This site on pectinesterase, an enzyme from flowering plants, poses a mixed chemical problem: a binder has to accommodate the backbone hydrogen-bonding groups of a strand, the aliphatic and aromatic side chains beside it, and charged loops nearby. The reported gains, losses and neutral effects, like the structures behind them, are computed rather than measured.

Target sequence: MIMLRIYFQTWTCRYVVYVKEGVYDETVTVTKKMVNLTMYGDGGLKSIITGNKNFVDGVRTFQTASFVVLGDGFVGRDMGFRNTAGAIKEQAVAARVQADCSIFVNCNFEGYQDTLYAQTHRQFYRDCVISGTIDFIFGHASAVFQNCQLVLRKPLDNQKNIITANGRIDSKSNTAFVLQKCVIKGEDDLPSTTKNYIGRPWKEYSRTIIMESDIPALIQPEGWLPWEGDFALKTLYYGEYDNVGAGAKTDARVKWIGRKDIKRGEALTYTVEPFLDGSWINGTGVPAHLGLYN

Starting minibinder, 88 residues: MEPKFKSLSDALEFAFEISKELSEEFGPDRVRAFISRSGDSYIVTIEVRLSDDPNDPEFIALQFDRFLRLREQVFKRGGKVIAVLTPQ

Modelled complex:
Amino acid sequence: MIMLRIYFQTWTCRYVVYVKEGVYDETVTVTKKMVNLTMYGDGGLKSIITGNKNFVDGVRTFQTASFVVLGDGFVGRDMGFRNTAGAIKEQAVAARVQADCSIFVNCNFEGYQDTLYAQTHRQFYRDCVISGTIDFIFGHASAVFQNCQLVLRKPLDNQKNIITANGRIDSKSNTAFVLQKCVIKGEDDLPSTTKNYIGRPWKEYSRTIIMESDIPALIQPEGWLPWEGDFALKTLYYGEYDNVGAGAKTDARVKWIGRKDIKRGEALTYTVEPFLDGSWINGTGVPAHLGLYN
Amino acid sequence: MEPKFKSLSDALEFAFEISKELSEEFGPDRVRAFISRSGDSYIVTIEVRLSDDPNDPEFIALQFDRFLRLREQVFKRGGKVIAVLTPQ
Repeated sequence: MIMLRIYFQTWTCRYVVYVKEGVYDETVTVTKKMVNLTMYGDGGLKSIITGNKNFVDGVRTFQTASFVVLGDGFVGRDMGFRNTAGAIKEQAVAARVQADCSIFVNCNFEGYQDTLYAQTHRQFYRDCVISGTIDFIFGHASAVFQNCQLVLRKPLDNQKNIITANGRIDSKSNTAFVLQKCVIKGEDDLPSTTKNYIGRPWKEYSRTIIMESDIPALIQPEGWLPWEGDFALKTLYYGEYDNVGAGAKTDARVKWIGRKDIKRGEALTYTVEPFLDGSWINGTGVPAHLGLYN
Repeated sequence: MEPKFKSLSDALEFAFEISKELSEEFGPDRVRAFISRSGDSYIVTIEVRLSDDPNDPEFIALQFDRFLRLREQVFKRGGKVIAVLTPQ
């Protein structure tokens, strides 16, 4: 009783900042002392933080982010985060999220390689549009992407598109990327010859679950791509559950021991309530589906 | 008004700090900051909701007196503060 009251009071102390429609070309950091900040704008295509820092121009990947979240309890709503350094510039991050209890609702994340660095801690993304090419969602956060659009953009010739590159290093870590009720699609100029994959293992114990999502035919039948050689192929965990769409059949998936058609009971363990301890989401008033949709 | 903030980052830090200070005075959930761009500078406006009950004139008067004192202090630091009497 007493611990729950203290816990809820801590989570209800919020500071709200509205960012009017505009294009803000600078690196913006929600610093570690900016705890429980809510930022909202006029929409993901209207209130936009943008930049073009990139690896080819000599900037280290984690320093390329246009928007950085270091302060716990961040809530972003109706904002856009963009990196405009095209595919030829390699790693170029639009947003880097390194804060516990981070939430993004109805936000737009736009880039090419490495668009969204879901770096660490618990994170919830709802009703977002996330677009990119190579590894455009990467990191080792405990992150649920619920009801998001995952948009494959045109890469360079001979490049492959990969949606996720989960970086779970330690088998004891409770981290994973969970794609729930997402829609995978291609931009209009995506060549039909481009090979597209749901994910690949950035680190040895990579863990990604895709469930209740729409997987189109443009996703390769193998579904998942190796990182290099046989790295992580015996230690990764790639779960699929109750997906729909022309690319949802799993009979031609890679034959890795960690690639699984998981059962409903296991899928339930990756929903918001058990996986993220959804109590910190409920206190914010954001829309969240706590269990499976079905 | 003279430009006070030359970046969204500076405006955000100011908005957060003032929102925290004013929330300590007026209570939680009564303060909201607005950031907008004007030319090459950024304007920070702080909205303070004085009361949830328009029929409590003694409380509103007390809150308005606090508002006037704090508005002057925030203005000297480059911000604009406005008061709102009704709930959103």

The binder meets the site mainly through its first helix and first strand. Each design is made from, and compared with, the best so far, called the reference.

## Design 1: Along the first helix

Binder L12 touches target V17, M34 and M39; F16 touches target Y15, K33, M34 and L37; S19 grazes target Y15. Is there any binding benefit from L12->F, F16->I and S19->E?

None; they are a large predicted liability. The pose changes, with F12 leaving target V17 and M39 and I16 keeping only target Y15. A new salt bridge from E19 to target R14 apparently cannot repay the lost packing.

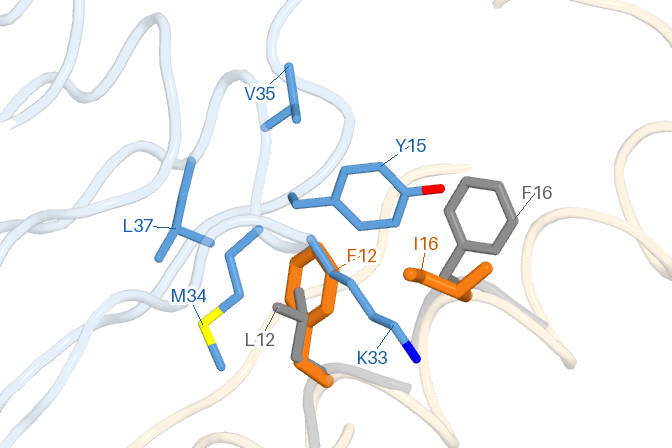
L12->F and F16->I near target Y15, M34 and L37, with the old binder laid onto the new pose, old side chains gray, new ones orange and target residues blue. These views use one predicted model apiece and draw its polar contacts as dashes; the text counts only contacts that most of the models share.

## Design 2: Helix and strand together

Binder F16 and S19 lie by target Y15, while R32 touches target V16 and hydrogen-bonds to target Y40. Would you expect F16->Y, S19->V and R32->Q to help engagement?

Yes, they are predicted to help, and this becomes the reference. Y16 retains aromatic packing and adds hydrogen bonds to the backbone of target K33 and V35. V19 rests on target Y15, and Q32 preserves arginine's contacts. The added hydroxyl plausibly contributes, though no edit is tested alone.

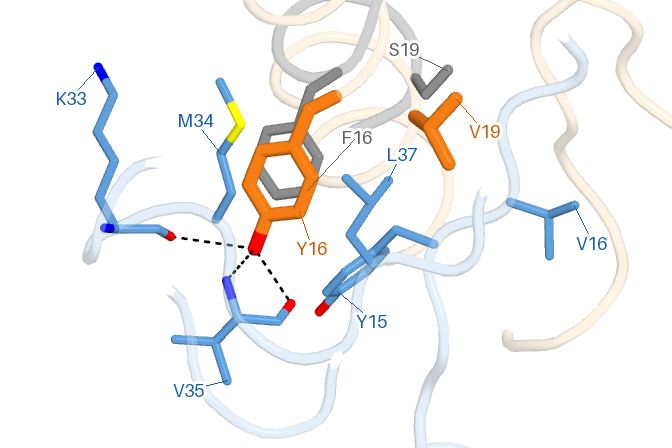
F16->Y and S19->V near target Y15, K33, M34, V35 and L37.

## Design 3: A strand aromatic

Binder F34 lies against target Y18, while V81 and T86 have no lasting target contact. Is the variant with F34->N, V81->A and T86->I a gain or a loss for binding?

A computed gain, and all three edits carry forward. N34 still meets target Y18, and binder A33 stops packing against target V17. These contacts do not explain the improvement.

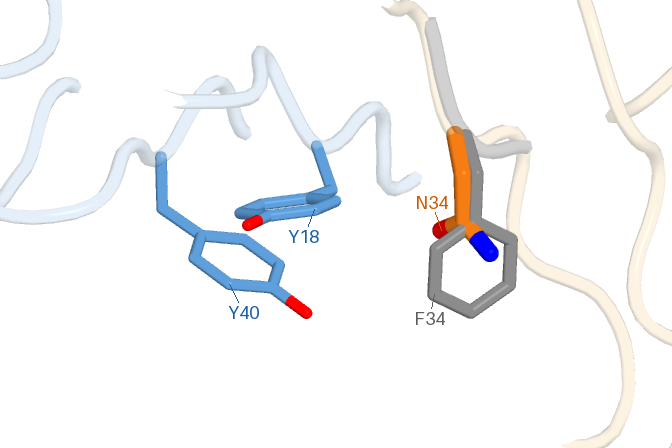
F34->N beside target Y18 and Y40.

## Design 4: A shorter helix side chain

Binder L22, in the first helix, makes no regular contact with the target. True or false: L22->A would outperform the reference in binding?

True, by prediction, and it becomes the reference. Alanine also stays clear of the target, so any effect is presumably indirect, perhaps through how the helix settles.

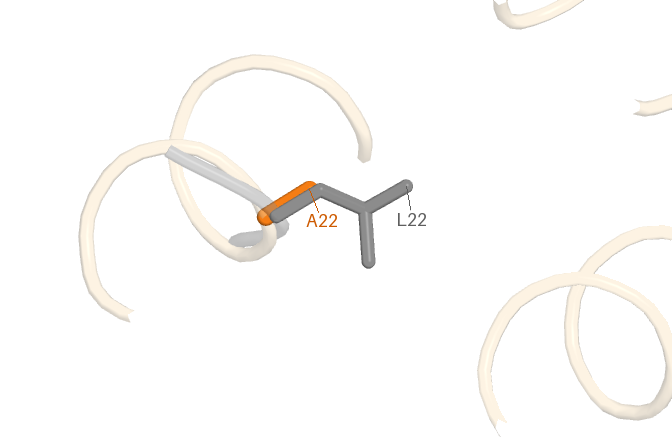
L22->A, with no target residue near enough to draw.

## Design 5: Two acids and a leucine

Binder L12 sits among target V17, M34, L37 and M39, A33 pairs its backbone with target V16 and Y18, and Y42 touches target Y24. Should L12->E, A33->L and Y42->D keep, gain or lose binding?

They are expected to lose it heavily. No reliable bound arrangement emerges. Burying charge at position 12, crowding the paired strands or removing the aromatic contact could each be responsible.

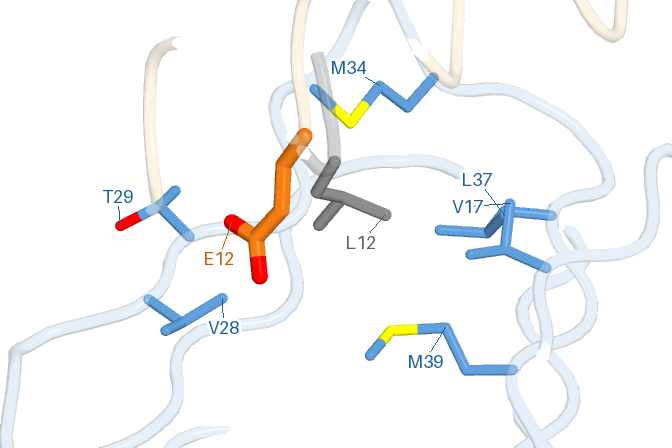
L12->E laid onto the earlier design's pose, among target V17, M34, L37 and M39.

## Design 6: The start of the helix

Binder S7 grazes target E26, L8 nestles among target V19, Y24, V28 and I49, and N34 touches target Y18. Does binding benefit from S7->K, L8->Y and N34->T?

No, the modelled penalty is large. Y8 meets target E26 and M39 in place of V19 and I49, suggesting that the ring fits leucine's pocket poorly. Binder S9 also loses a hydrogen bond to target E26, and A15 leaves target V17.

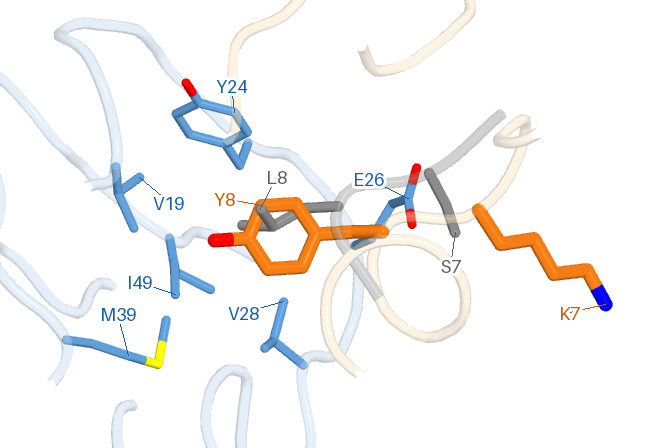
L8->Y and S7->K near target V19, Y24, E26, V28 and I49.

## Design 7: A loop proline

Binder P28 only brushes target C13. Would you expect P28->M to help this binder engage the target?

No, predicted engagement is about the same, and the reference stays. Methionine reaches target R14 and Y15, but this peripheral packing seems to add little.

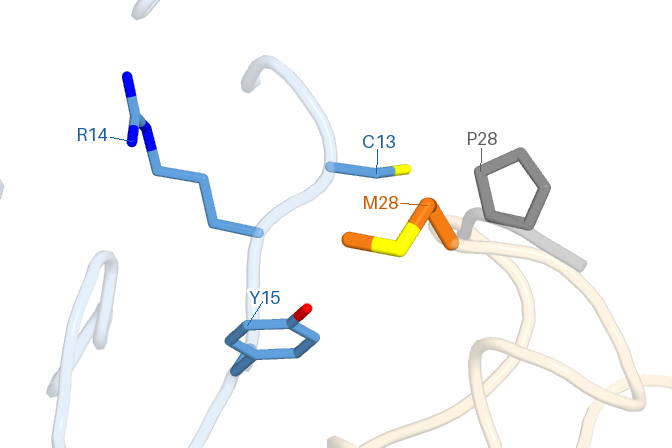
P28->M near target C13, R14 and Y15, with the old binder laid onto the new pose.

## Design 8: Branching on the strand

Binder V19 touches target Y15, A33 pairs with target V16 and Y18, and N34 lies on target Y18. Are V19->T, A33->V and N34->F a gain or a loss?

A large predicted loss. V33 lacks the backbone hydrogen bond to target V16, and binder E13 loses its salt bridge to target K33. Valine's extra bulk may pry the interface apart, although the other edits could share the blame.

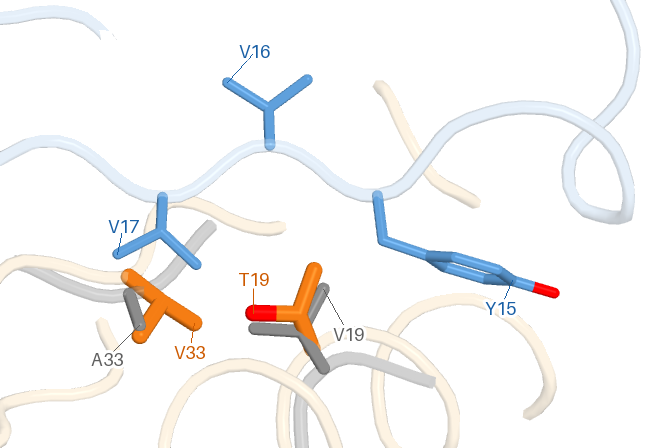
A33->V and V19->T beside target Y15, V16 and V17.

## Design 9: A ring on the strand

Binder V19 and K20 both touch target Y15, and A33 pairs with the target strand. True or false: V19->I, K20->A and A33->Y would beat the reference?

False; predicted binding falls far short, with no dependable placement of the binder. Tyrosine may be too large for position 33, consistent with the leucine and valine variants.

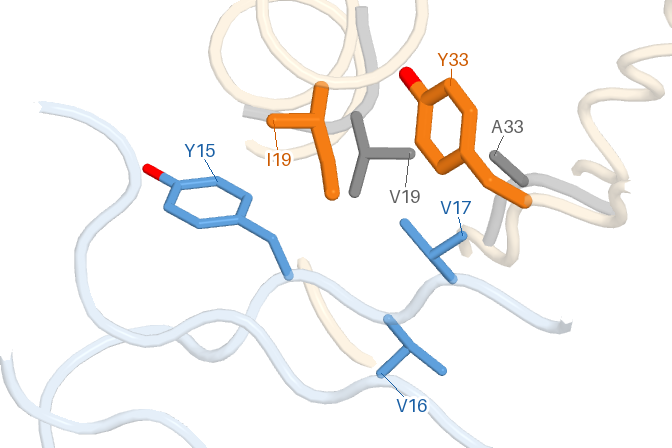
A33->Y and V19->I with target Y15, V16 and V17.

## Design 10: The second helix

Binder F67 has no persistent target contact. Is F67->Y expected to keep, gain or lose binding?

It is expected to keep it, and the reference is unchanged. Tyrosine likewise finds no target partner, which probably explains the tie.

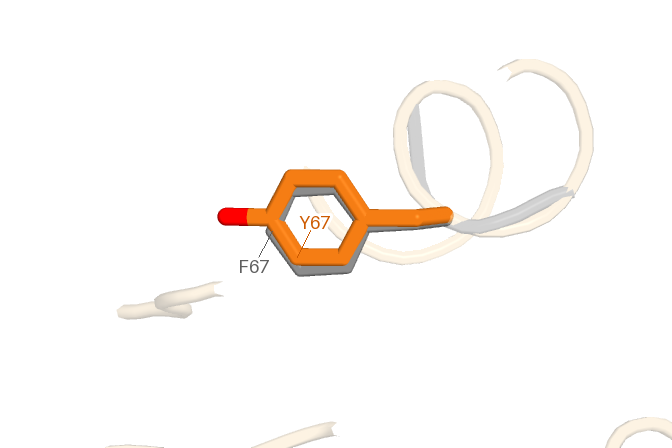
F67->Y, with no target residue within drawing range.

## Design 11: Polar helix edits

Binder L12 occupies the patch around target V17 and M39, E17 has no steady target partner, and S23 touches target Y15. Is there any benefit from L12->Q, E17->D and S23->K?

None; computed binding is far poorer. Q12 retains only target M39, while K23 gains hydrogen bonds to the backbone of target T12 and R14. As in design 1, new polar contacts seem unable to replace leucine's hydrophobic fit.

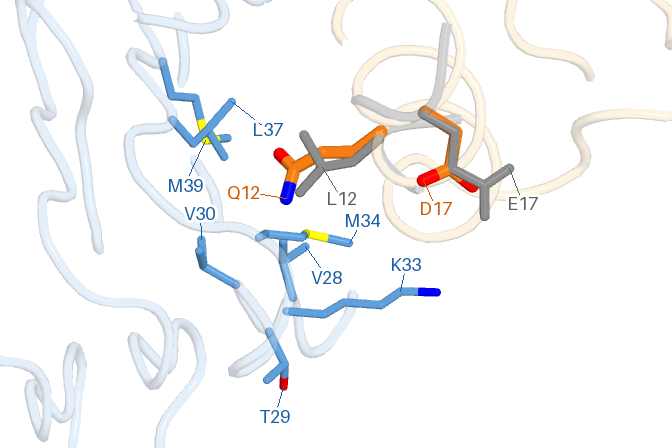
L12->Q and E17->D with target K33, M34, L37 and M39.

## Design 12: Both ends of the strand

Binder Q32 touches target V16 and hydrogen-bonds to target Y40, R37 lies against target Y24, and L85 has no lasting contact. Would you expect Q32->P, R37->E and L85->F to help?

No, they are predicted to hinder engagement. P32 loses target Y40, and E37 only skims target V23 and Y24. Proline has no side-chain hydrogen-bonding group and glutamate is shorter than arginine, so both ends may loosen.

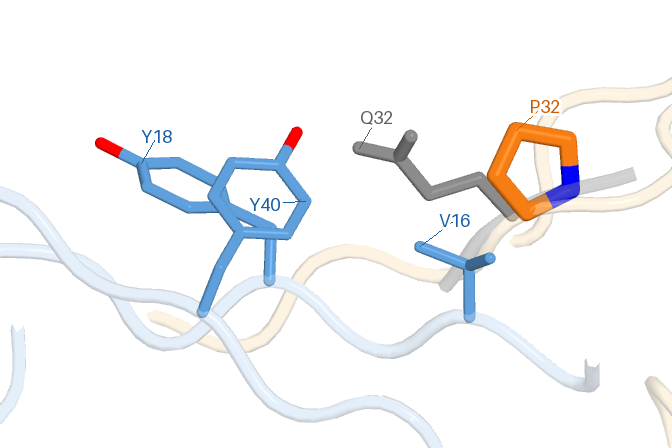
Q32->P near target V16, Y18 and Y40.

## Design 13: A helix alanine

Binder A15 rests on target V17. Is A15->E a gain or a loss for binding, in your view?

A large computed loss, leaving no trustworthy pose. This lone edit isolates position 15: a longer, charged side chain probably finds neither room nor solvation against the target's valine.

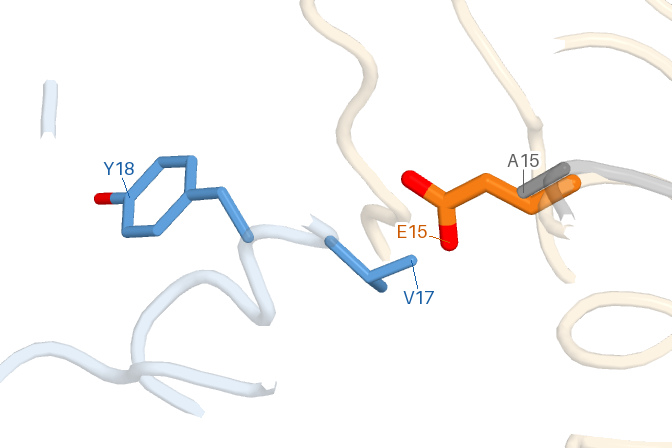
A15->E beside target V17 and Y18.

## Design 14: Three aliphatic positions

Binder L8 fills the pocket by target V19 and I49. A33 and I35 pair with the target strand, and I35 also touches target V17. True or false: L8->M, A33->E and I35->T would outperform the reference?

False; they are predicted to underperform badly, and the bound geometry is uncertain. Added charge and polarity near target V17 are a plausible cause, but methionine's part cannot be separated.

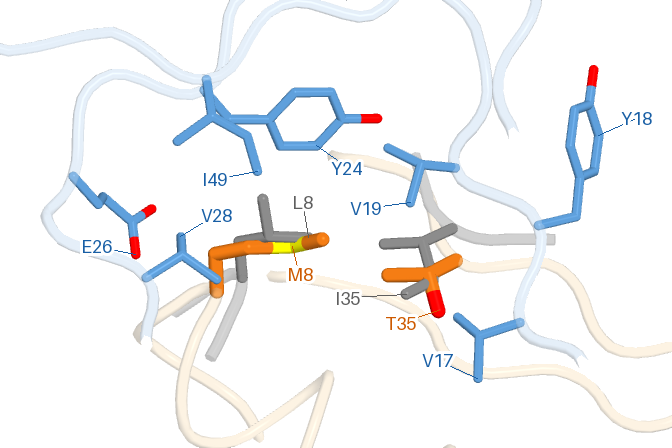
L8->M and I35->T with target V17, V19, Y24, V28 and I49.

## Design 15: Just before the helix

Binder S7 makes glancing contact with target E26. Should S7->N keep, gain or lose binding?

Predicted binding holds about level, so the reference stands. Asparagine contacts target E26 just as lightly, suggesting that this swap changes little.

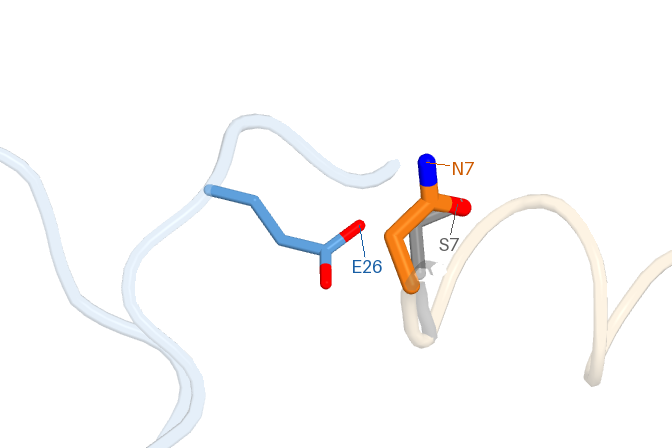
S7->N beside target E26.

## Design 16: Hydrophobic shapes

Binder L8 reaches target V19 and I49, while A15 and I35 both touch target V17. Does any benefit come from L8->V, A15->F and I35->L?

None; they are a major predicted liability. V8 no longer reaches target V19 or I49. F15 keeps target V17, but binder L12 and L35 lose it, although L35 retains its backbone pairing. Shape seems to matter even when every replacement is hydrophobic.

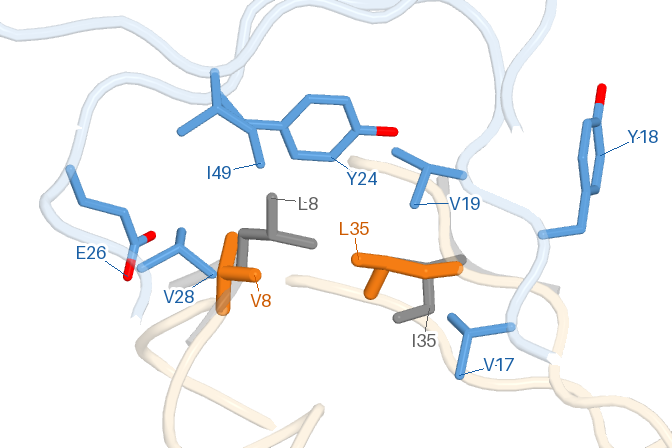
L8->V and I35->L near target V17, V19, Y24, V28 and I49.

## What this target wants

The overall best is design 4, predicted to bind far better than the start. It carries F16->Y, S19->V, L22->A, R32->Q, F34->N, V81->A and T86->I.

Final sequence: MEPKFKSLSDALEFAYEIVKEASEEFGPDRVQANISRSGDSYIVTIEVRLSDDPNDPEFIALQFDRFLRLREQVFKRGGKAIAVLIPQ

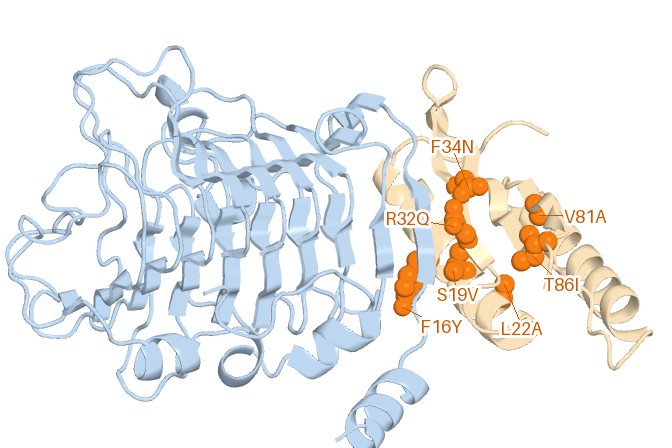
The final complex, with the target pale blue, the binder pale orange and side chains that differ from the start as orange spheres.

The predictions favor a closely fitted hydrophobic helix face: leucine at binder position 8 reaching target V19 and I49, leucine at 12 among target V17, M34, L37 and M39, and a small alanine at 15. Around this core, binder Y16 combines packing with hydrogen bonds to the target backbone, V19 covers target Y15, S9 bonds to target E26 and T27, and E13 pairs with target K33.

On the binder strand, they favor backbone pairing with target V16, Y18 and K20 through a small A33 and a hydrophobic I35, plus a side chain at 32 that can hydrogen-bond to target Y40.

They disfavor charge at binder position 15 and, on the less direct evidence of combined edits, polar or aromatic residues at 12, reshaping at 8 and 35, and added bulk at 33. Extra contacts at the rim do not appear to make up for a disturbed core.